Engineer: The target is a flavohemoprotein from Actinomycetes, possibly just one domain of it: MDKKLLEDSLGIIDLPDDGLTVHFYDILFERYPQVKPMFTRDTRLQAAMLRTAVVSVVDHLDDEDWLTADLGALGRRHADLGVTEPMYAAVAECMIAAMAEIGGSRWTADMTAAWTEALTAVASLMLAGYPASEETSGAA

The starting design is a 77-residue minibinder: SEEEEDELFELYEEDFEDLVDDIEDALEEIEDPEERRELGAIGGMFLSIYVFVHQIRGRNPDPLLDRLRRFLRFVRR

The two are predicted to dock like this:
Amino acid sequence: MDKKLLEDSLGIIDLPDDGLTVHFYDILFERYPQVKPMFTRDTRLQAAMLRTAVVSVVDHLDDEDWLTADLGALGRRHADLGVTEPMYAAVAECMIAAMAEIGGSRWTADMTAAWTEALTAVASLMLAGYPASEETSGAA
Amino acid sequence: SEEEEDELFELYEEDFEDLVDDIEDALEEIEDPEERRELGAIGGMFLSIYVFVHQIRGRNPDPLLDRLRRFLRFVRR
């Protein structure tokens, strides 16, 4: 993973307001309107929490013990809830689209590729905490 | 600062409880069990991010974990 490129891209999109995560929710609700009723309150605090999570992931990308222990535990919680690989992909795509919108002309294809690789790796580590056998038959 | 982070995490905890209640209310309106489970999983994913952020920032995640476990039982009934 290209941590420097991820850190540089955060510098572009880390505006004084919480624009990144507000754009994320706009995109999420446009693509998946069925989730909108779950977010009936002002989402600014939820946006701040998601921003904290994204920054924390980038800060810890070179810490393999953290990646395997903490992401594995988080993945198990997601497995208990029934979160699937397509759900991870959907959320990641919304987040990356929001970053690209905020970054505008400063956002590059290399940045999109770096974030795609990083969030795919995060999803893979989280999925590694899942019971392995039930999703390999030809439905997904 | 630590004072600002403490205040922020107090707000996150209050927001977490409110969000869980809102998600449960929204799910009650869904009759199709498959649709309820799918949306419940998405809602739970957002809730679990609060637990993650508490863990990585050295906060005590146990109250959030306990509430999340009750949410899981709600989604699966």

What does the site look like?

Analyst: The binder's second helix lies among hydrophobic target residues, including F24, L28, M49, L74 and V91. Its first helix runs past the target's M38, R41 and Q46, and its third sits beside D80 and L81. All structures and effects on binding here come from computation, not experiment.

Engineer: Could you tell me whether D18N+L19F+R76F makes this a weaker binder?

Analyst: Not weaker; it is predicted to be stronger, and becomes the parent sequence, against which the next mutant is compared. The binder's F19 keeps leucine's contacts with target F39 and Q46 and also reaches M38. N18 stays against target R41, while F76 settles against target G82, which arginine only grazed. This mutant alone cannot apportion the credit.

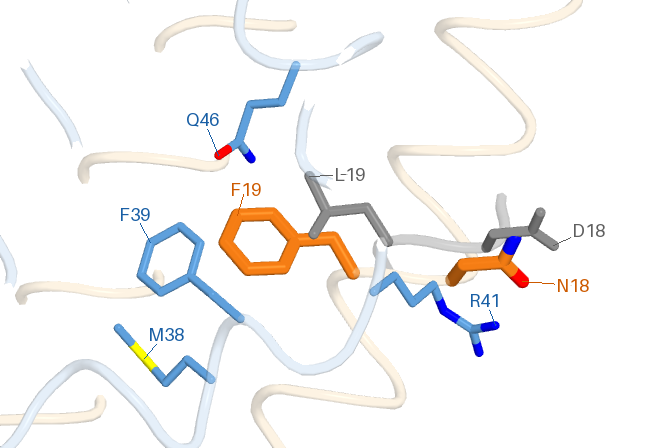
L19F and D18N near target M38, F39, R41 and Q46, with old side chains gray, new ones orange and target residues blue. In every panel, a dashed line is a polar contact in that particular model; the text follows the consensus of the predictions, so the two can differ.

Engineer: Is binding lost with F19L?

Analyst: Yes, predicted binding declines, so F19 stays. Leucine retains target F39 but loses M38 and Q46. This reversal isolates position 19 and suggests that the larger ring spans this patch better than leucine does.

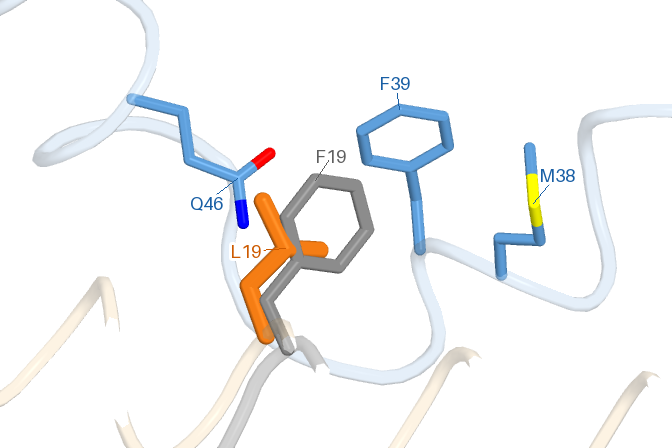
F19L beside target M38, F39 and Q46.

Engineer: Assess whether F46Y damages binding to the target.

Analyst: It does; modelled binding suffers, and F46 is kept. The binder's phenylalanine sits among target F24, L28, F39 and V91. Tyrosine gains a hydrogen bond to target Y25 and contact with L50, but leaves L28 and V91. The new bond probably fails to repay the cost of burying a hydroxyl in so greasy a pocket.

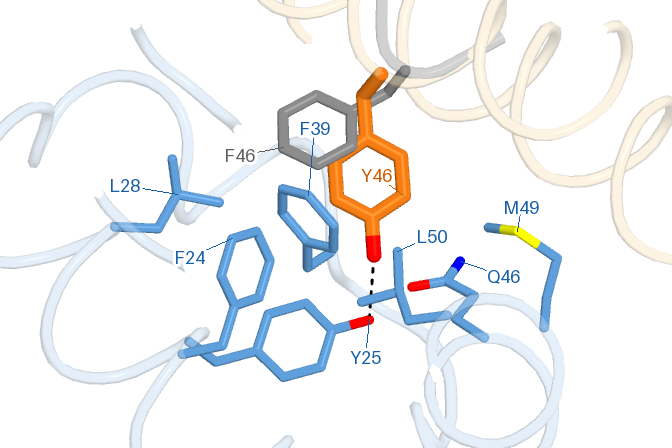
F46Y among target F24, Y25, L28, F39 and L50.

Engineer: Should M45F go into the affinity-maturation round?

Analyst: Yes; it is predicted to boost binding and joins the parent sequence. Like methionine, the binder's F45 touches target V83, Y88 and V91. It adds contact with target H78, including a hydrogen bond from its own backbone. The ring may fill the pocket more fully in this background.

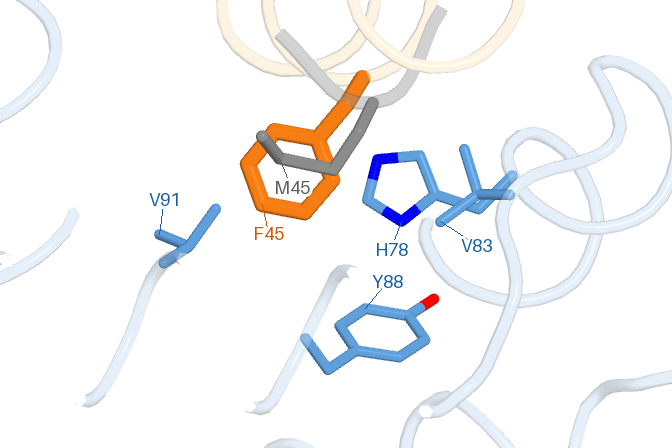
M45F with target H78, V83, Y88 and V91.

Engineer: Does L72R make it a weaker binder?

Analyst: No, a stronger one in the prediction, so R72 is carried forward. The binder's leucine touched only target L81. Arginine keeps that contact, lies against D80 and hydrogen-bonds to its backbone. It plausibly suits this spot because its long stem can cover the leucine while its tip reaches a polar partner.

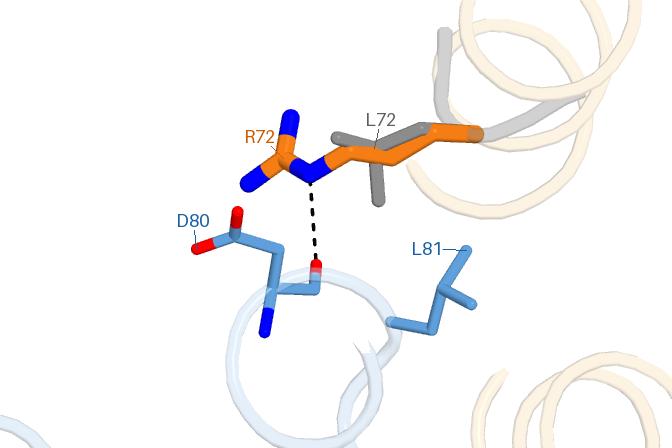
L72R beside target D80 and L81.

Engineer: Do we lose binding with F19D?

Analyst: Yes, it is expected to decline, and the parent sequence stands. The binder's aspartate hydrogen-bonds to target Q46 but gives up the ring's contact with target F39. A short, charged side chain seems a poor fit beside this partly hydrophobic patch.

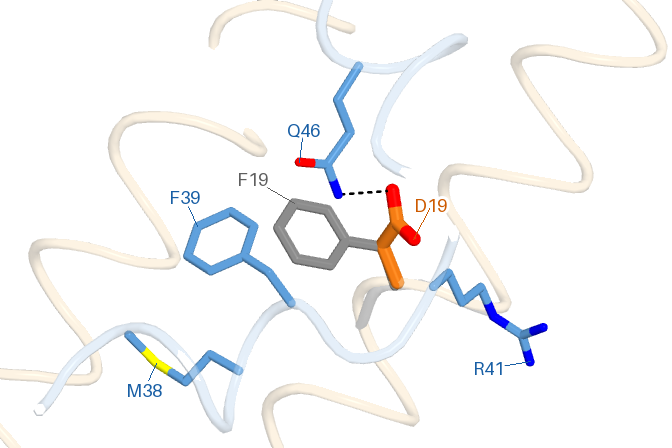
F19D near target M38, F39, R41 and Q46.

Engineer: Assess whether A41I harms binding.

Analyst: It does; computed binding suffers, so alanine remains. Isoleucine touches the same target loop residues, G82 and V83, without finding new partners. Meanwhile the binder's F45 loses its backbone bond to target H78, and its F71 leaves target L81. The branched side chain may wedge the helix away from the loop.

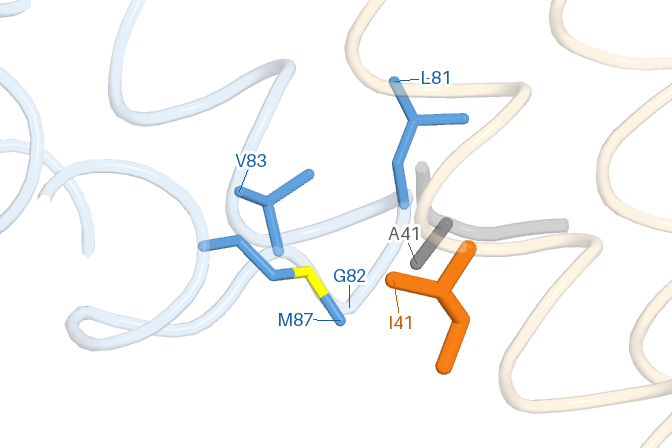
A41I against target L81, G82, V83 and M87.

Engineer: Does F52Y belong in the maturation round?

Analyst: No; it is predicted to undermine binding, so F52 stays. Both rings contact target A53, D70, L71 and L74, and the hydroxyl finds no hydrogen bond with the target. The binder also loses the F45 bond to target H78 and the I56 contact with target D70. An unpaired hydroxyl may be the cost, though the ring's own contacts don't explain the result.

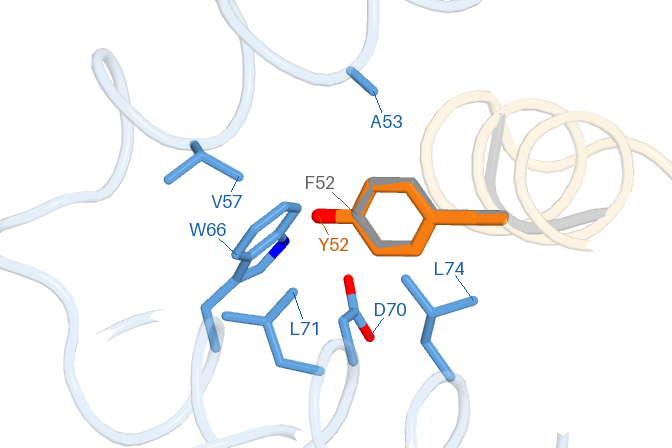
F52Y among target A53, D70, L71 and L74.

Engineer: I wonder whether L11R+I23S+I49G weakens the binder.

Analyst: Not weaker, just about equivalent in the prediction, and the parent sequence is unchanged. The binder's R11 rests against target L45, which leucine hardly reached, and S23 keeps isoleucine's contact with target M38. G49 loses isoleucine's hold on target M49 and L50. Either that hold is dispensable or the other substitutions compensate.

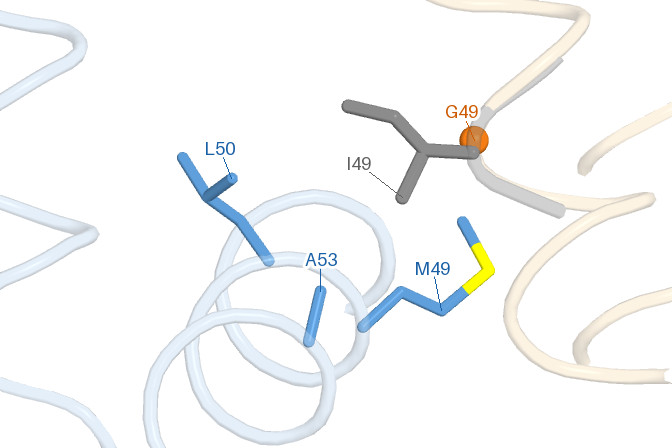
I49G near target M49, L50 and A53.

Engineer: Is binding lost with A41G+S48G+F52L?

Analyst: Yes, modelled binding falls, and none is kept. The binder's G41 only skims the target's G82 and V83, G48 loses serine's contact with target R77, and L52 retains only L74 from the phenylalanine's pocket. Thinner packing is a likely cause, and glycines can also destabilize a helix, but no single substitution can be blamed.

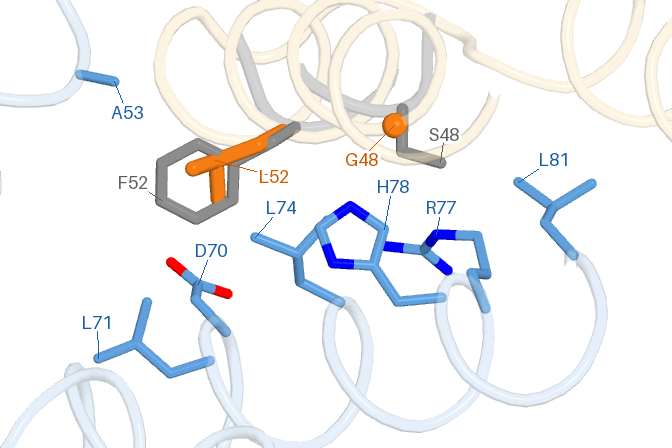
F52L and S48G near target A53, D70, L71, L74, R77 and H78.

Engineer: Assess whether R72Y damages binding.

Analyst: It does; predicted binding suffers badly, so R72 stays. Tyrosine loses the hydrogen bond to the target's D80 backbone and the contacts with D80 and L81, touching V83 instead. The binder's A41 also comes off the target loop, and F45 loses its bond to target H78. The rigid ring apparently cannot stand in for arginine's flexible reach, and the neighboring interface shifts.

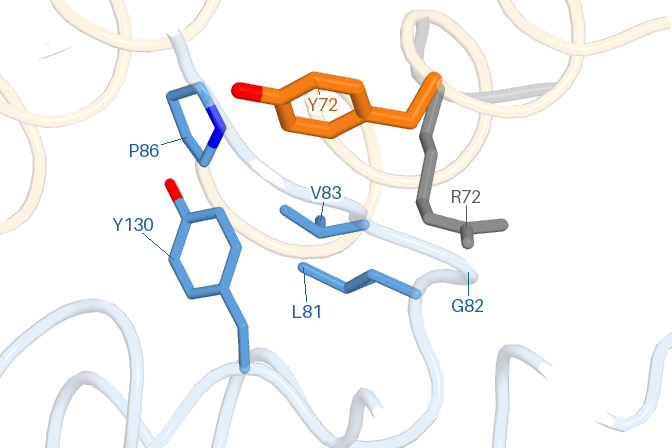
R72Y near target L81, G82 and V83, with the old binder laid onto the new pose.

Engineer: Should F19K+I23A+F52G go into the round?

Analyst: No; it is expected to undermine binding severely, and is set aside. The binder's K19 trades contact with target F39 for R41 and hydrogen-bonds to Q46 and the D42 backbone. A23 still touches target M38. G52 vacates the pocket of target A53, D70, L71 and L74, only brushing R77. That emptied pocket is a plausible culprit, though the substitutions aren't separated.

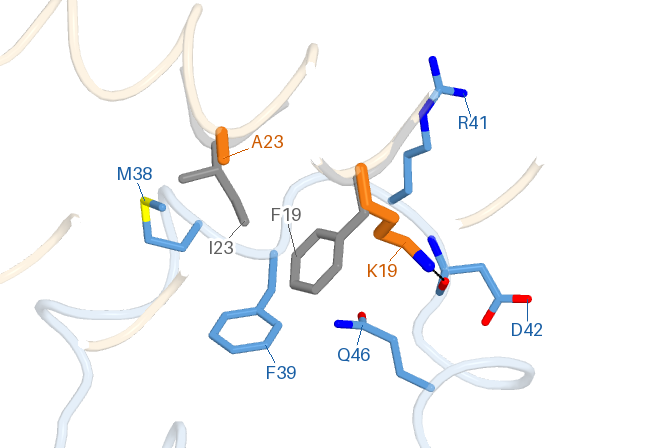
F19K and I23A near target M38, F39, R41, D42 and Q46.

Engineer: Would F19Q+L39F+F45M give a weaker binder?

Analyst: A stronger one, in fact, by prediction, and it becomes the parent sequence. The binder's Q19 gives up target F39 but hydrogen-bonds to Q46 and the M38 backbone. Being neutral and longer than aspartate, it may bridge them more comfortably. The binder's F39 covers target Q34, V35 and M38, as leucine did. Its M45 lacks the backbone bond to target H78 but keeps the ring's neighbors and adds M87. Since phenylalanine beat methionine at 45 when changed alone, the gain may come from the other substitutions or from the combination.

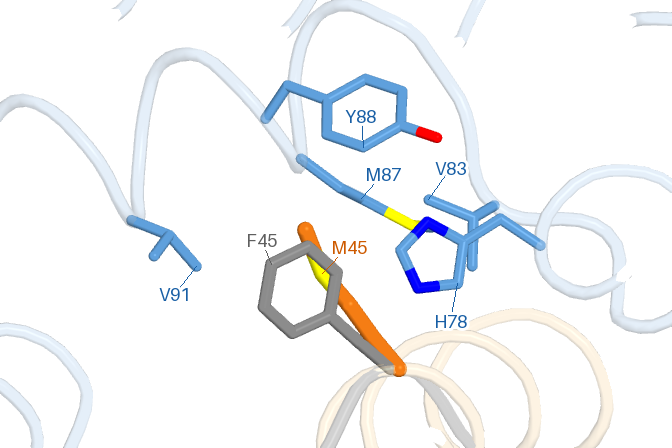
F45M among target H78, V83, M87, Y88 and V91.

Engineer: Is binding lost with Y12A?

Analyst: No, predicted binding is roughly preserved, and the parent sequence keeps Y12. Alanine still touches target M49 but loses L45, while the binder's L8 comes into contact with M49. The binder's Q19 also loses its hydrogen bonds, so neither they nor the tyrosine ring look indispensable.

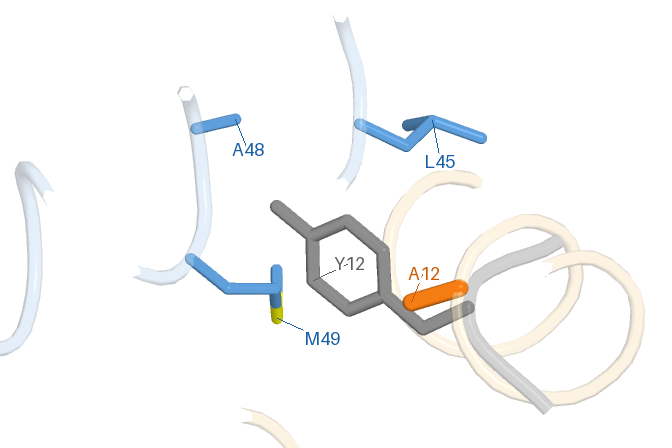
Y12A near target L45, A48 and M49.

Engineer: Assess whether E38Q+G44P+V51I hurts binding.

Analyst: It does; computed binding suffers, so none is adopted. The binder's Q38 grazes target M87 as glutamate did, and I51 meets target R77 as valine did. P44 makes firmer contact with target L81 than glycine, while the binder's Q19 loses target Q46 and its I42 loses target M38. Proline could distort the second helix, but its effect isn't isolated.

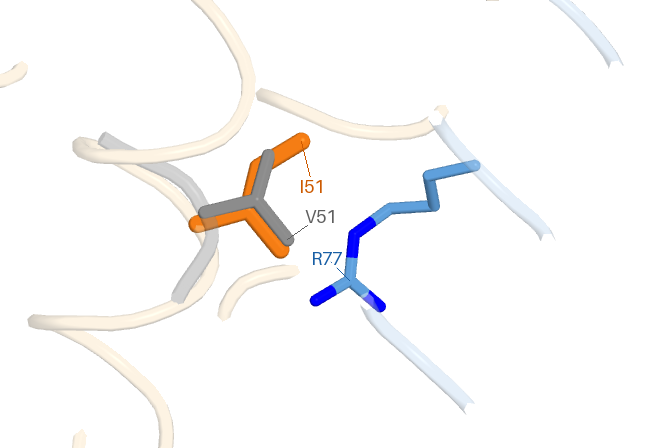
V51I beside target R77.

Engineer: Should L8M go into the maturation round?

Analyst: It's optional; predicted binding is about the same, and L8 stays. The binder's leucine has no consistent target contact, and methionine only brushes target L45. The position seems too peripheral for this swap to matter.

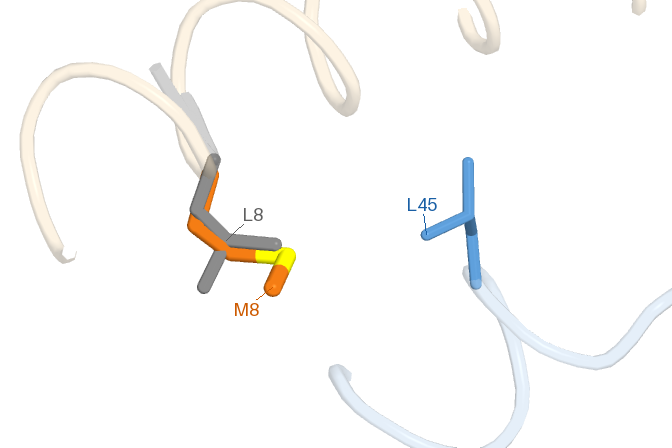
L8M near target L45.

Engineer: Which design comes out best?

Analyst: The one carrying D18N+L19Q+L39F+L72R+R76F, with position 45 back at methionine. Its interface is modelled with confidence, and it is predicted to bind far better than the start: SEEEEDELFELYEEDFENQVDDIEDALEEIEDPEERREFGAIGGMFLSIYVFVHQIRGRNPDPLLDRLRRFRRFVFR

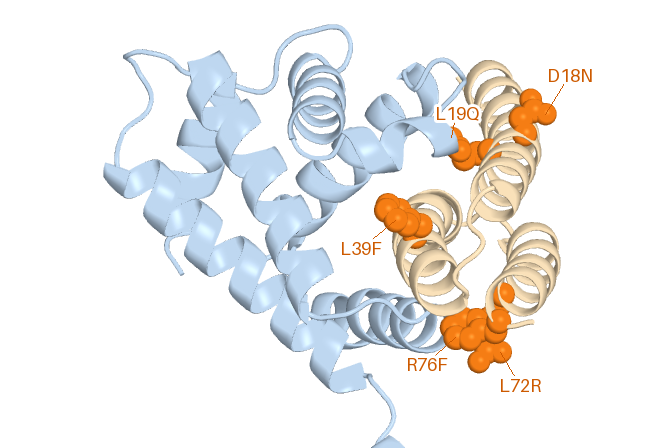
The whole final complex, with the target pale blue, the binder pale orange and side chains that differ from the start as orange spheres.

Engineer: What does this target want from a binder?

Analyst: The predictions favor a hydrophobic second helix with polar contacts around it. On the binder, they favor phenylalanine over tyrosine at 46, in the target's F24, L28 and F39 pocket, and at 52, against target L71 and L74. Binder position 45 takes phenylalanine or methionine against target H78, V83, Y88 and V91, while a small alanine suits 41, beside the G82 loop.

On the flanks, they favor arginine at binder position 72, reaching the target's D80 backbone. At binder position 19, near target M38 and Q46, phenylalanine beats leucine and aspartate, and glutamine works as part of the best combination. Binder positions 8 and 12 look tolerant.

They argue against tyrosine at 46, 52 and especially 72, and against isoleucine at 41. Shrinking F52 or putting proline at 44 also looks unfavorable, though that evidence comes only from combined substitutions.